# Binding an Integral Membrane Protein with a Helical Minibinder

A surface rich in aromatic and aliphatic side chains poses a chemical problem: it offers much to bury, but few polar groups to fix a partner's orientation. The target here, an integral membrane protein from Dikarya, presented such a site to an 82-residue minibinder.

Target sequence: MSLLPFSVSSQSAAVASAAYFFAAINVGFGINAILRPTNGLSFFEFAPPADPSTRAMVNSLMAIYGVRDIFMGAAMAAAAKFGSPAALGWILISSTGVAIADGLVCYSHGKGQWNHWSHAPLSAAVGLVLLGCLD

Starting binder: GAKLSKKQKELLERIKTEQPGMFMGVLAHAMFAMAVIKENDPDDEELSEKVEKYIKDILEAPNPETGELHEVLIKILKAAAQ

Backbone model:
Amino acid sequence: MSLLPFSVSSQSAAVASAAYFFAAINVGFGINAILRPTNGLSFFEFAPPADPSTRAMVNSLMAIYGVRDIFMGAAMAAAAKFGSPAALGWILISSTGVAIADGLVCYSHGKGQWNHWSHAPLSAAVGLVLLGCLD
Amino acid sequence: GAKLSKKQKELLERIKTEQPGMFMGVLAHAMFAMAVIKENDPDDEELSEKVEKYIKDILEAPNPETGELHEVLIKILKAAAQ
Repeated sequence: MSLLPFSVSSQSAAVASAAYFFAAINVGFGINAILRPTNGLSFFEFAPPADPSTRAMVNSLMAIYGVRDIFMGAAMAAAAKFGSPAALGWILISSTGVAIADGLVCYSHGKGQWNHWSHAPLSAAVGLVLLGCLD
Repeated sequence: GAKLSKKQKELLERIKTEQPGMFMGVLAHAMFAMAVIKENDPDDEELSEKVEKYIKDILEAPNPETGELHEVLIKILKAAAQ
């Protein structure tokens, strides 16, 4: 056995399924951030501000953020269906960077980082496999 | 169903409620483990144990709770597949 106790490659159904699962999570979380910004804030352990003017601005920022999550999920799905394993792989590597950064923001506020960092090992690994590292 | 200890049930419910992103991330790992096992040899118990342990060890290194949750979710997924 070379690197792993099991066989997986850029062409594996398990790898493609993981990518579609991440796409669905990103689209779903993005929709949630738009439609339920208080719930979206809780994924970062943020409470909605009490001031109405500030809350309206935060809700708008959550919608803007949510659209970007939808974009990321749509990009994953589009690359999985119409692109190459390499294209999808780089999108997943890039999204790993997003997960790490989101977790760092949460870490700087004292908690919530594992809502984001828990995705990173798999998204990085699947991304690398899609790039052909285990072919 | 899955046979979970009281401690495992409490862990599951707490993380589902308090850290739903962590729950989804670890669930993704557990589902991936099951898919890899199925693609390789679902009847090979030694292989299954190796895949599960390898992924659990990766998760648990930086955060033991993710490794514990992975074990719980694997039990649930296996019970659902029966």

No experiment stands behind these structures or binding outcomes; all are computed predictions.

In the starting model, the binder's second helix supplied most of the interface, assisted by its third helix and the following loop. A script chose the substitutions, and each variant was compared with the working design, meaning the best one so far.

## Design 1: p.Asn63Ala

At first look, p.Asn63Ala seemed to hurt predicted binding badly. The binder's loop residue Asn63 had rested against target Trp114, whereas the variant could not be placed reliably. Losing the amide may have removed that contact or altered the loop. The starting sequence remained the working design.

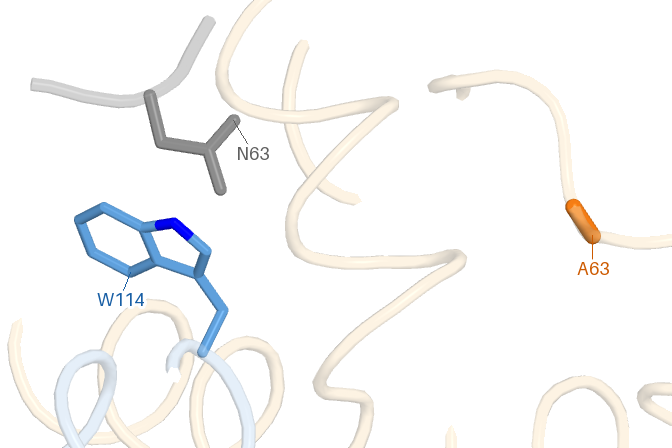
The p.Asn63Ala variant is overlaid on the earlier pose near target Trp114, with the old side chain gray, the new one orange and target residues blue. The close-ups each come from a single predicted structure, whose polar contacts are dashed; the description keeps to bonds found in a majority of the models.

## Design 2: p.His29Tyr

Against the target, p.His29Tyr was predicted to perform far worse than the working design, and it was dropped. In the binder's second helix, His29 had touched target Pro121 and Leu122 and hydrogen-bonded to the latter's backbone. Tyrosine gave no dependable binding geometry, perhaps because its longer side chain could not reproduce that bond.

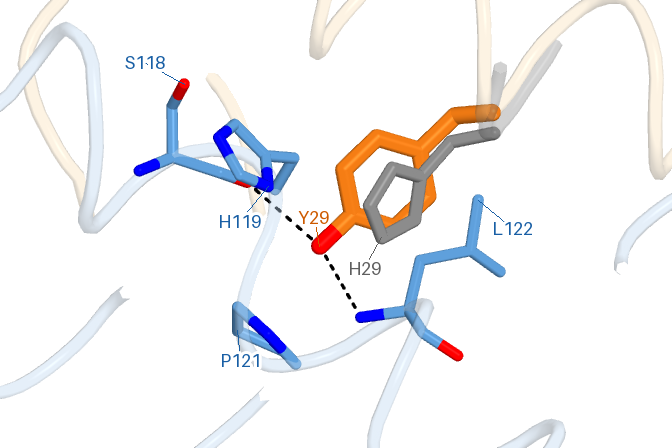
The p.His29Tyr substitution appears beside target Ser118, His119, Pro121 and Leu122.

## Design 3: p.Asn40Asp

By prediction, p.Asn40Asp strongly disfavored complex formation and was rejected. Binder Asn40, in the second helix, had contacted target Ser7 and hydrogen-bonded to its backbone. The variant's placement was uncertain. Aspartate has a similar shape but is charged and lacks the amide donor, and either difference could have mattered.

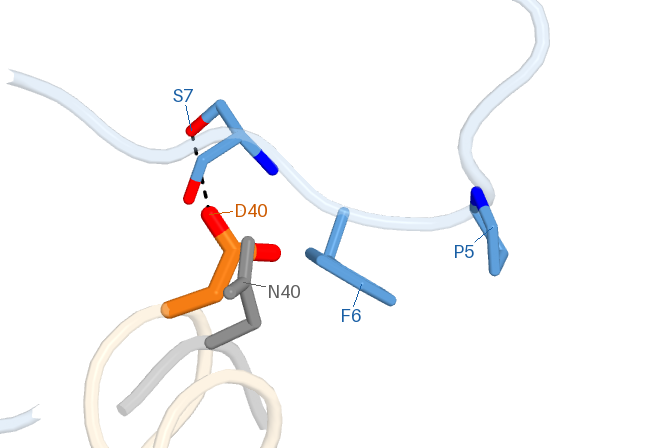
Target Pro5, Phe6 and Ser7 are drawn with p.Asn40Asp.

## Design 4: p.Val26Asn and p.Lys50Phe

With p.Val26Asn and p.Lys50Phe, the binder was expected to bind less readily, so neither was kept. Position 26 in its second helix only grazed target Ser118, before and after. In its third helix, Phe50 retained lysine's contact with target Pro5 and added Phe6. Binder His29 gained a hydrogen bond to the target's Ser118 backbone, but binder Tyr54 lost target Leu4 and Pro5. That loss may have outweighed the gains, although neither substitution could be blamed alone.

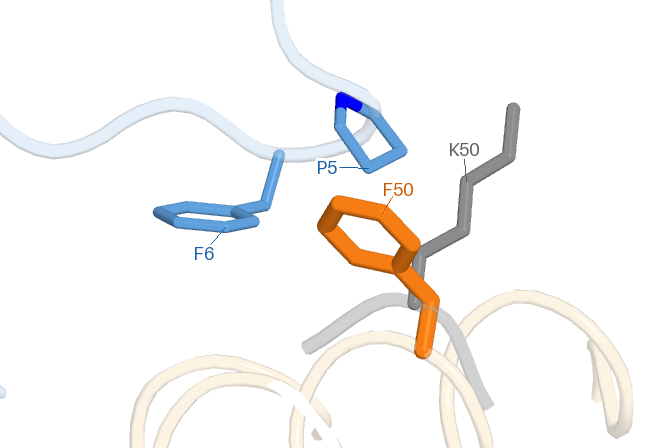
The p.Lys50Phe substitution is shown with target Pro5 and Phe6.

## Design 5: p.Glu39Thr

On assessment, p.Glu39Thr appeared to damage modelled binding severely and was discarded. From the binder's second helix, Glu39 had reached target Ser12 and hydrogen-bonded to the backbone of Ala13 and Ala14. Threonine was probably too short to do likewise, though no trustworthy complex emerged to confirm this.

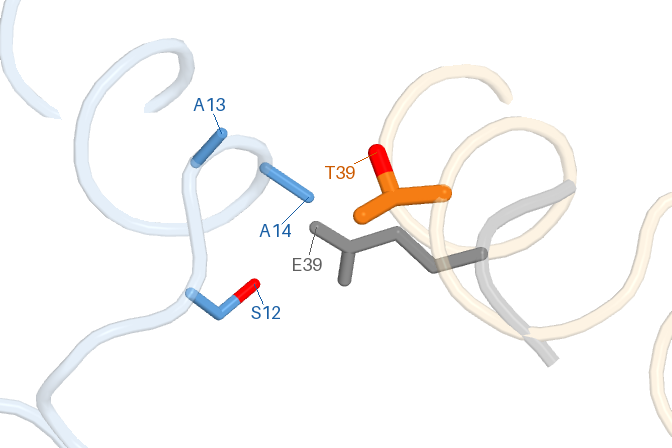
Target Ser12, Ala13 and Ala14 are shown with p.Glu39Thr.

## Design 6: p.His29Gln and p.Tyr54Met

The variant carrying p.His29Gln and p.Tyr54Met performed far below the working design in the predictions and was set aside. It changed both the histidine bonded to target Leu122 and the third-helix tyrosine lying against target Leu4, Pro5 and Phe6. Its position on the target was unresolved, and the two effects could not be separated.

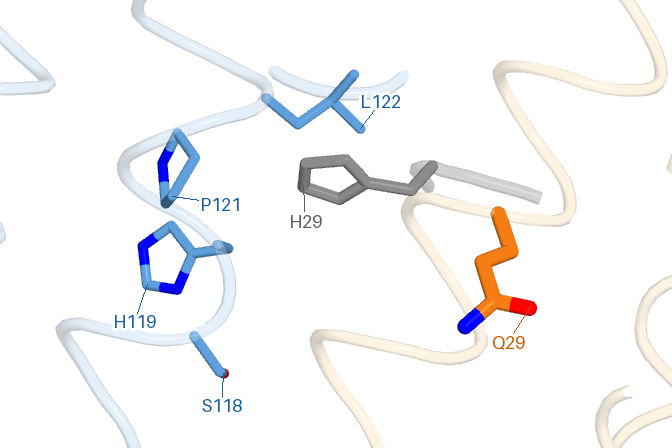
The p.His29Gln substitution appears with target Ser118, His119, Pro121 and Leu122.

## Design 7: p.Asn63Glu

The p.Asn63Glu substitution likely disfavored complex formation, by a large computed margin, and was not retained. The binder's asparagine had touched target Trp114; glutamate yielded no credible arrangement. Since small, neutral alanine had also fared badly, losing asparagine's particular geometry was a more plausible cause than charge alone.

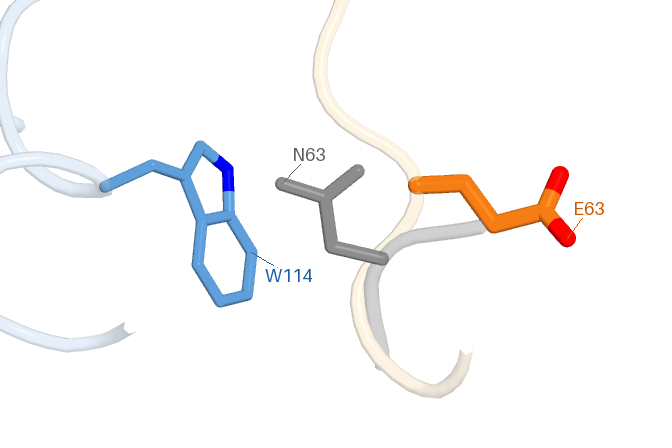
Target Trp114 is drawn beside p.Asn63Glu.

## Design 8: p.Met24Phe

Carrying p.Met24Phe, the binder was predicted to engage the target more readily. Its second-helix Met24 had contacted target Ile25. Phenylalanine kept that contact and reached target Phe43, while binder Ala28 gained target Phe22. A broad, rigid ring plausibly filled this aromatic patch better than a flexible chain. This variant became the working design.

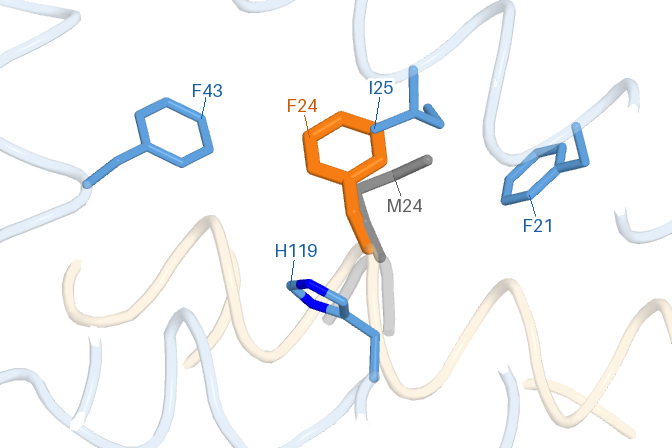
The p.Met24Phe substitution is shown among target Phe21, Ile25, Phe43 and His119.

## Design 9: p.Pro62Trp

In the calculation, p.Pro62Trp seemed to hurt binding greatly, leaving the working design unchanged. Pro62, at the end of the binder's third helix, had leaned on target Trp114. The variant had no convincing docked arrangement, suggesting that this sequence did not accommodate exchanging a compact, constrained residue for a bulky one.

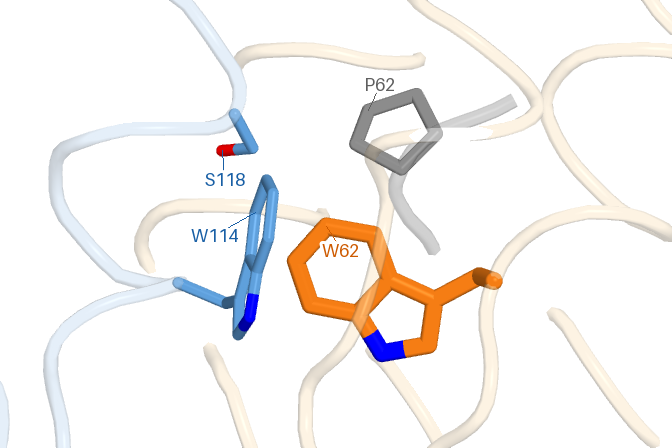
The p.Pro62Trp variant is overlaid on the earlier pose near target Trp114 and Ser118.

## Design 10: p.Glu18Lys and p.Thr66Met

Together, p.Glu18Lys and p.Thr66Met outperformed the working design in predicted binding, and both were carried forward. Position 18 in the binder's first helix only brushed target Glu45 with either side chain. In its fourth helix, Thr66 had lacked a persistent contact, whereas Met66 lay against target Trp114 and Ser118. The backbone of binder Gly21 also gained a hydrogen bond to that serine. Methionine's nonpolar reach, a more favorable charge near target Glu45, or both could have contributed.

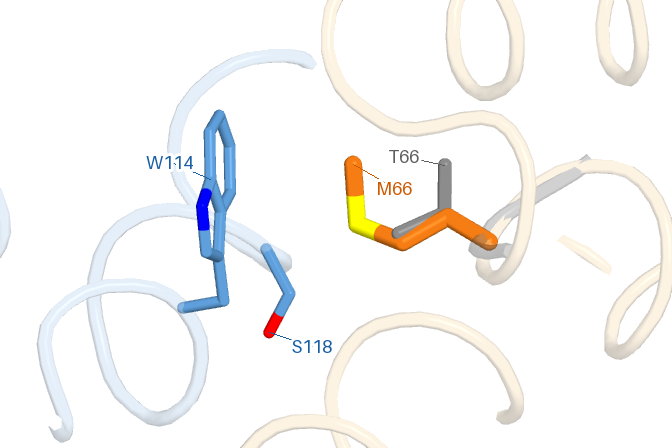
Target Trp114 and Ser118 are drawn with p.Thr66Met.

## Design 11: p.Pro62Trp

Applied to the updated sequence, p.Pro62Trp was predicted to favor complex formation and joined the working design. Tryptophan preserved proline's contact with target Trp114, added Pro121 and hydrogen-bonded to the target's Trp117 backbone, although binder Gly21 lost its bond to target Ser118. An indole offers both a wide nonpolar face and a hydrogen-bond donor. The contrast with Design 9 showed dependence on context: perhaps binder Met66 supported the ring, but Lys18 had arrived with it.

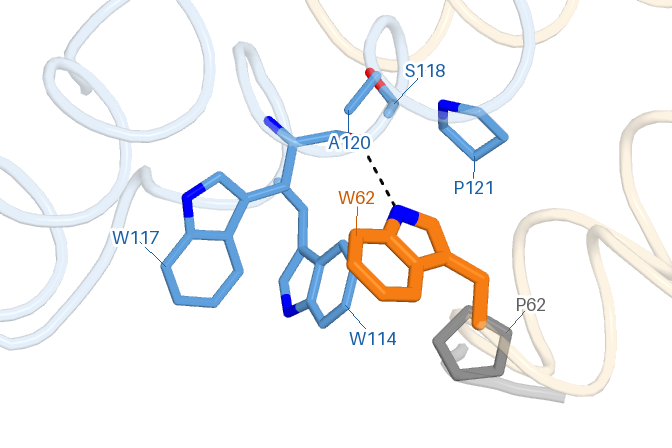
The p.Pro62Trp substitution appears with target Trp114, Trp117, Ser118, Ala120 and Pro121.

## Design 12: p.Phe32Ile

With p.Phe32Ile, the binder was expected to associate less readily, so phenylalanine stayed. That second-helix ring had spanned target Ala14, Val15, Ala18 and Leu122; isoleucine reached only Ala18 and Leu122. Binder Leu27 and Ala28 also lost target Phe21 and Phe22, respectively. New contacts with target Val8 and Phe6 apparently could not compensate.

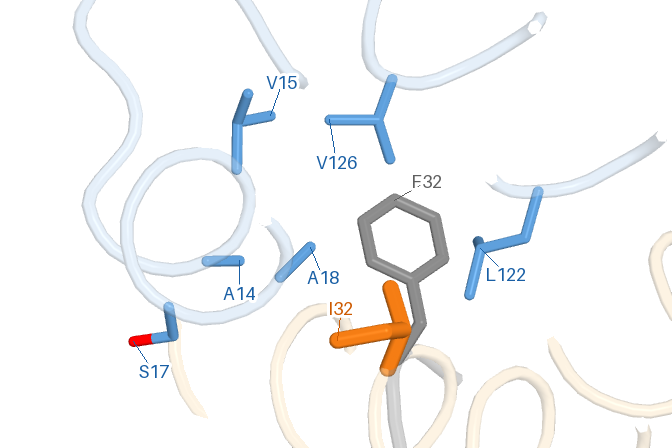
The p.Phe32Ile substitution is shown near target Ala14, Val15, Ala18 and Leu122.

## Design 13: p.Gln19Ser

On evaluation, p.Gln19Ser seemed neutral for predicted binding and was not adopted. Binder Gln19, in a loop, had only skimmed target Glu45, Trp114 and Asn115. Serine hydrogen-bonded to that glutamate, and binder Gly21 regained its bond to target Ser118. These bonds brought no clear benefit, possibly because they replaced bonds to water.

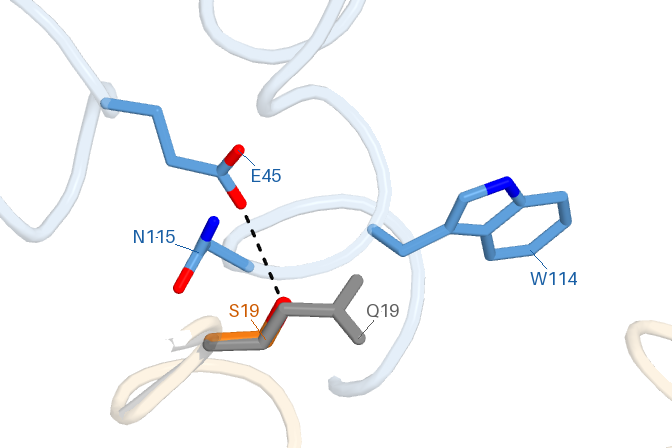
Target Glu45, Trp114 and Asn115 are drawn with p.Gln19Ser.

## Design 14: p.Tyr54Met

Against the target, p.Tyr54Met was modelled on par with the working design, which stayed in place. Methionine retained tyrosine's contacts with target Leu4 and Phe6 but lost Pro5, while binder Leu47 gained target Phe6. This tolerance pointed toward p.His29Gln as the problem in Design 6, although the surrounding sequence had since changed.

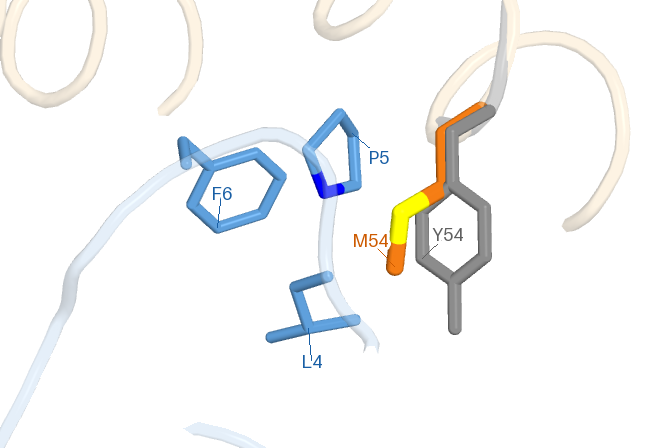
The p.Tyr54Met substitution appears beside target Leu4, Pro5 and Phe6.

## Design 15: p.Tyr54Leu

By prediction, p.Tyr54Leu left complex formation essentially unaffected and was not carried forward. Of tyrosine's target partners, leucine kept only Phe6, which binder Leu47 again picked up. Nonpolar coverage of that ring seemed sufficient here.

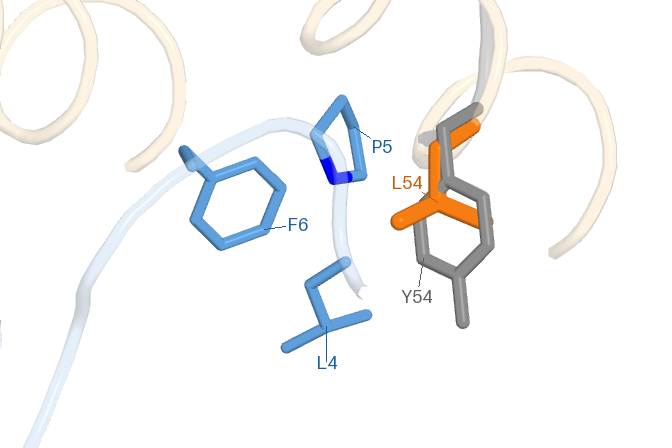
Target Leu4, Pro5 and Phe6 are shown with p.Tyr54Leu.

## Design 16: p.His29Leu

Bearing p.His29Leu, the binder was predicted to bind less readily, and histidine was retained. Leucine still touched target Leu122 but lost the backbone hydrogen bond and the Pro121 contact. Elsewhere, the binder gained packing against target Val126, Phe6 and Pro121, while losing some against Phe43, Phe22 and Ala13. Considered alongside the tyrosine and glutamine variants, this suggested that histidine's combination of shape and polarity mattered.

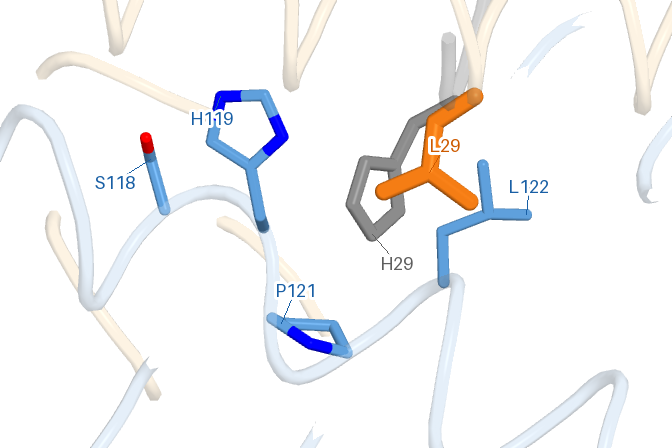
The p.His29Leu substitution is drawn with target Ser118, His119, Pro121 and Leu122.

## The resulting binder and the target's preferences

Design 11 was the best overall, combining p.Glu18Lys, p.Met24Phe, p.Pro62Trp and p.Thr66Met. Its predicted binding was far better than that of the start, and its interface was modelled with confidence.

Final binder: GAKLSKKQKELLERIKTKQPGMFFGVLAHAMFAMAVIKENDPDDEELSEKVEKYIKDILEAWNPEMGELHEVLIKILKAAAQ

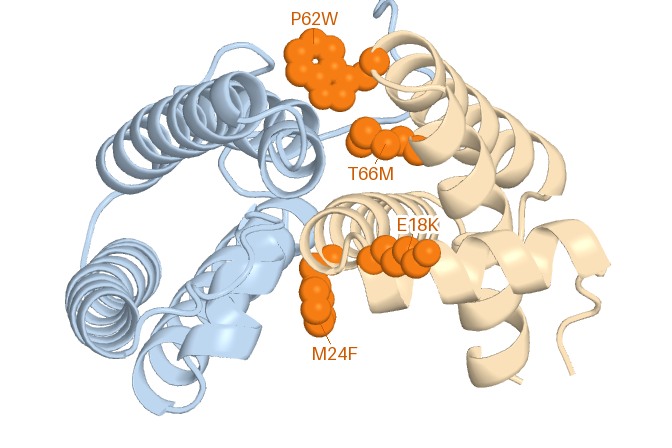
The final complex shows the target in pale blue and the binder in pale orange, with side chains that differ from the start as orange spheres.

The predictions favored broad nonpolar side chains along the binder's second helix: Phe24, which in the final model met target Phe29 and Phe43, and Phe32, bridging target Ala14, Val15, Ala18 and Leu122. They also favored polar side chains able to reach the target's backbone, namely binder His29, Glu39 and Asn40. Around target Trp114, they preferred binder Asn63 and Trp62, the latter only once Met66 and Lys18 were present. Binder position 54 accepted tyrosine, methionine or leucine against target Phe6.

The changes to avoid, by these predictions, were shrinking binder Phe32, replacing Asn63 or the backbone-binding polar residues, and introducing Trp62 without its accompanying substitutions.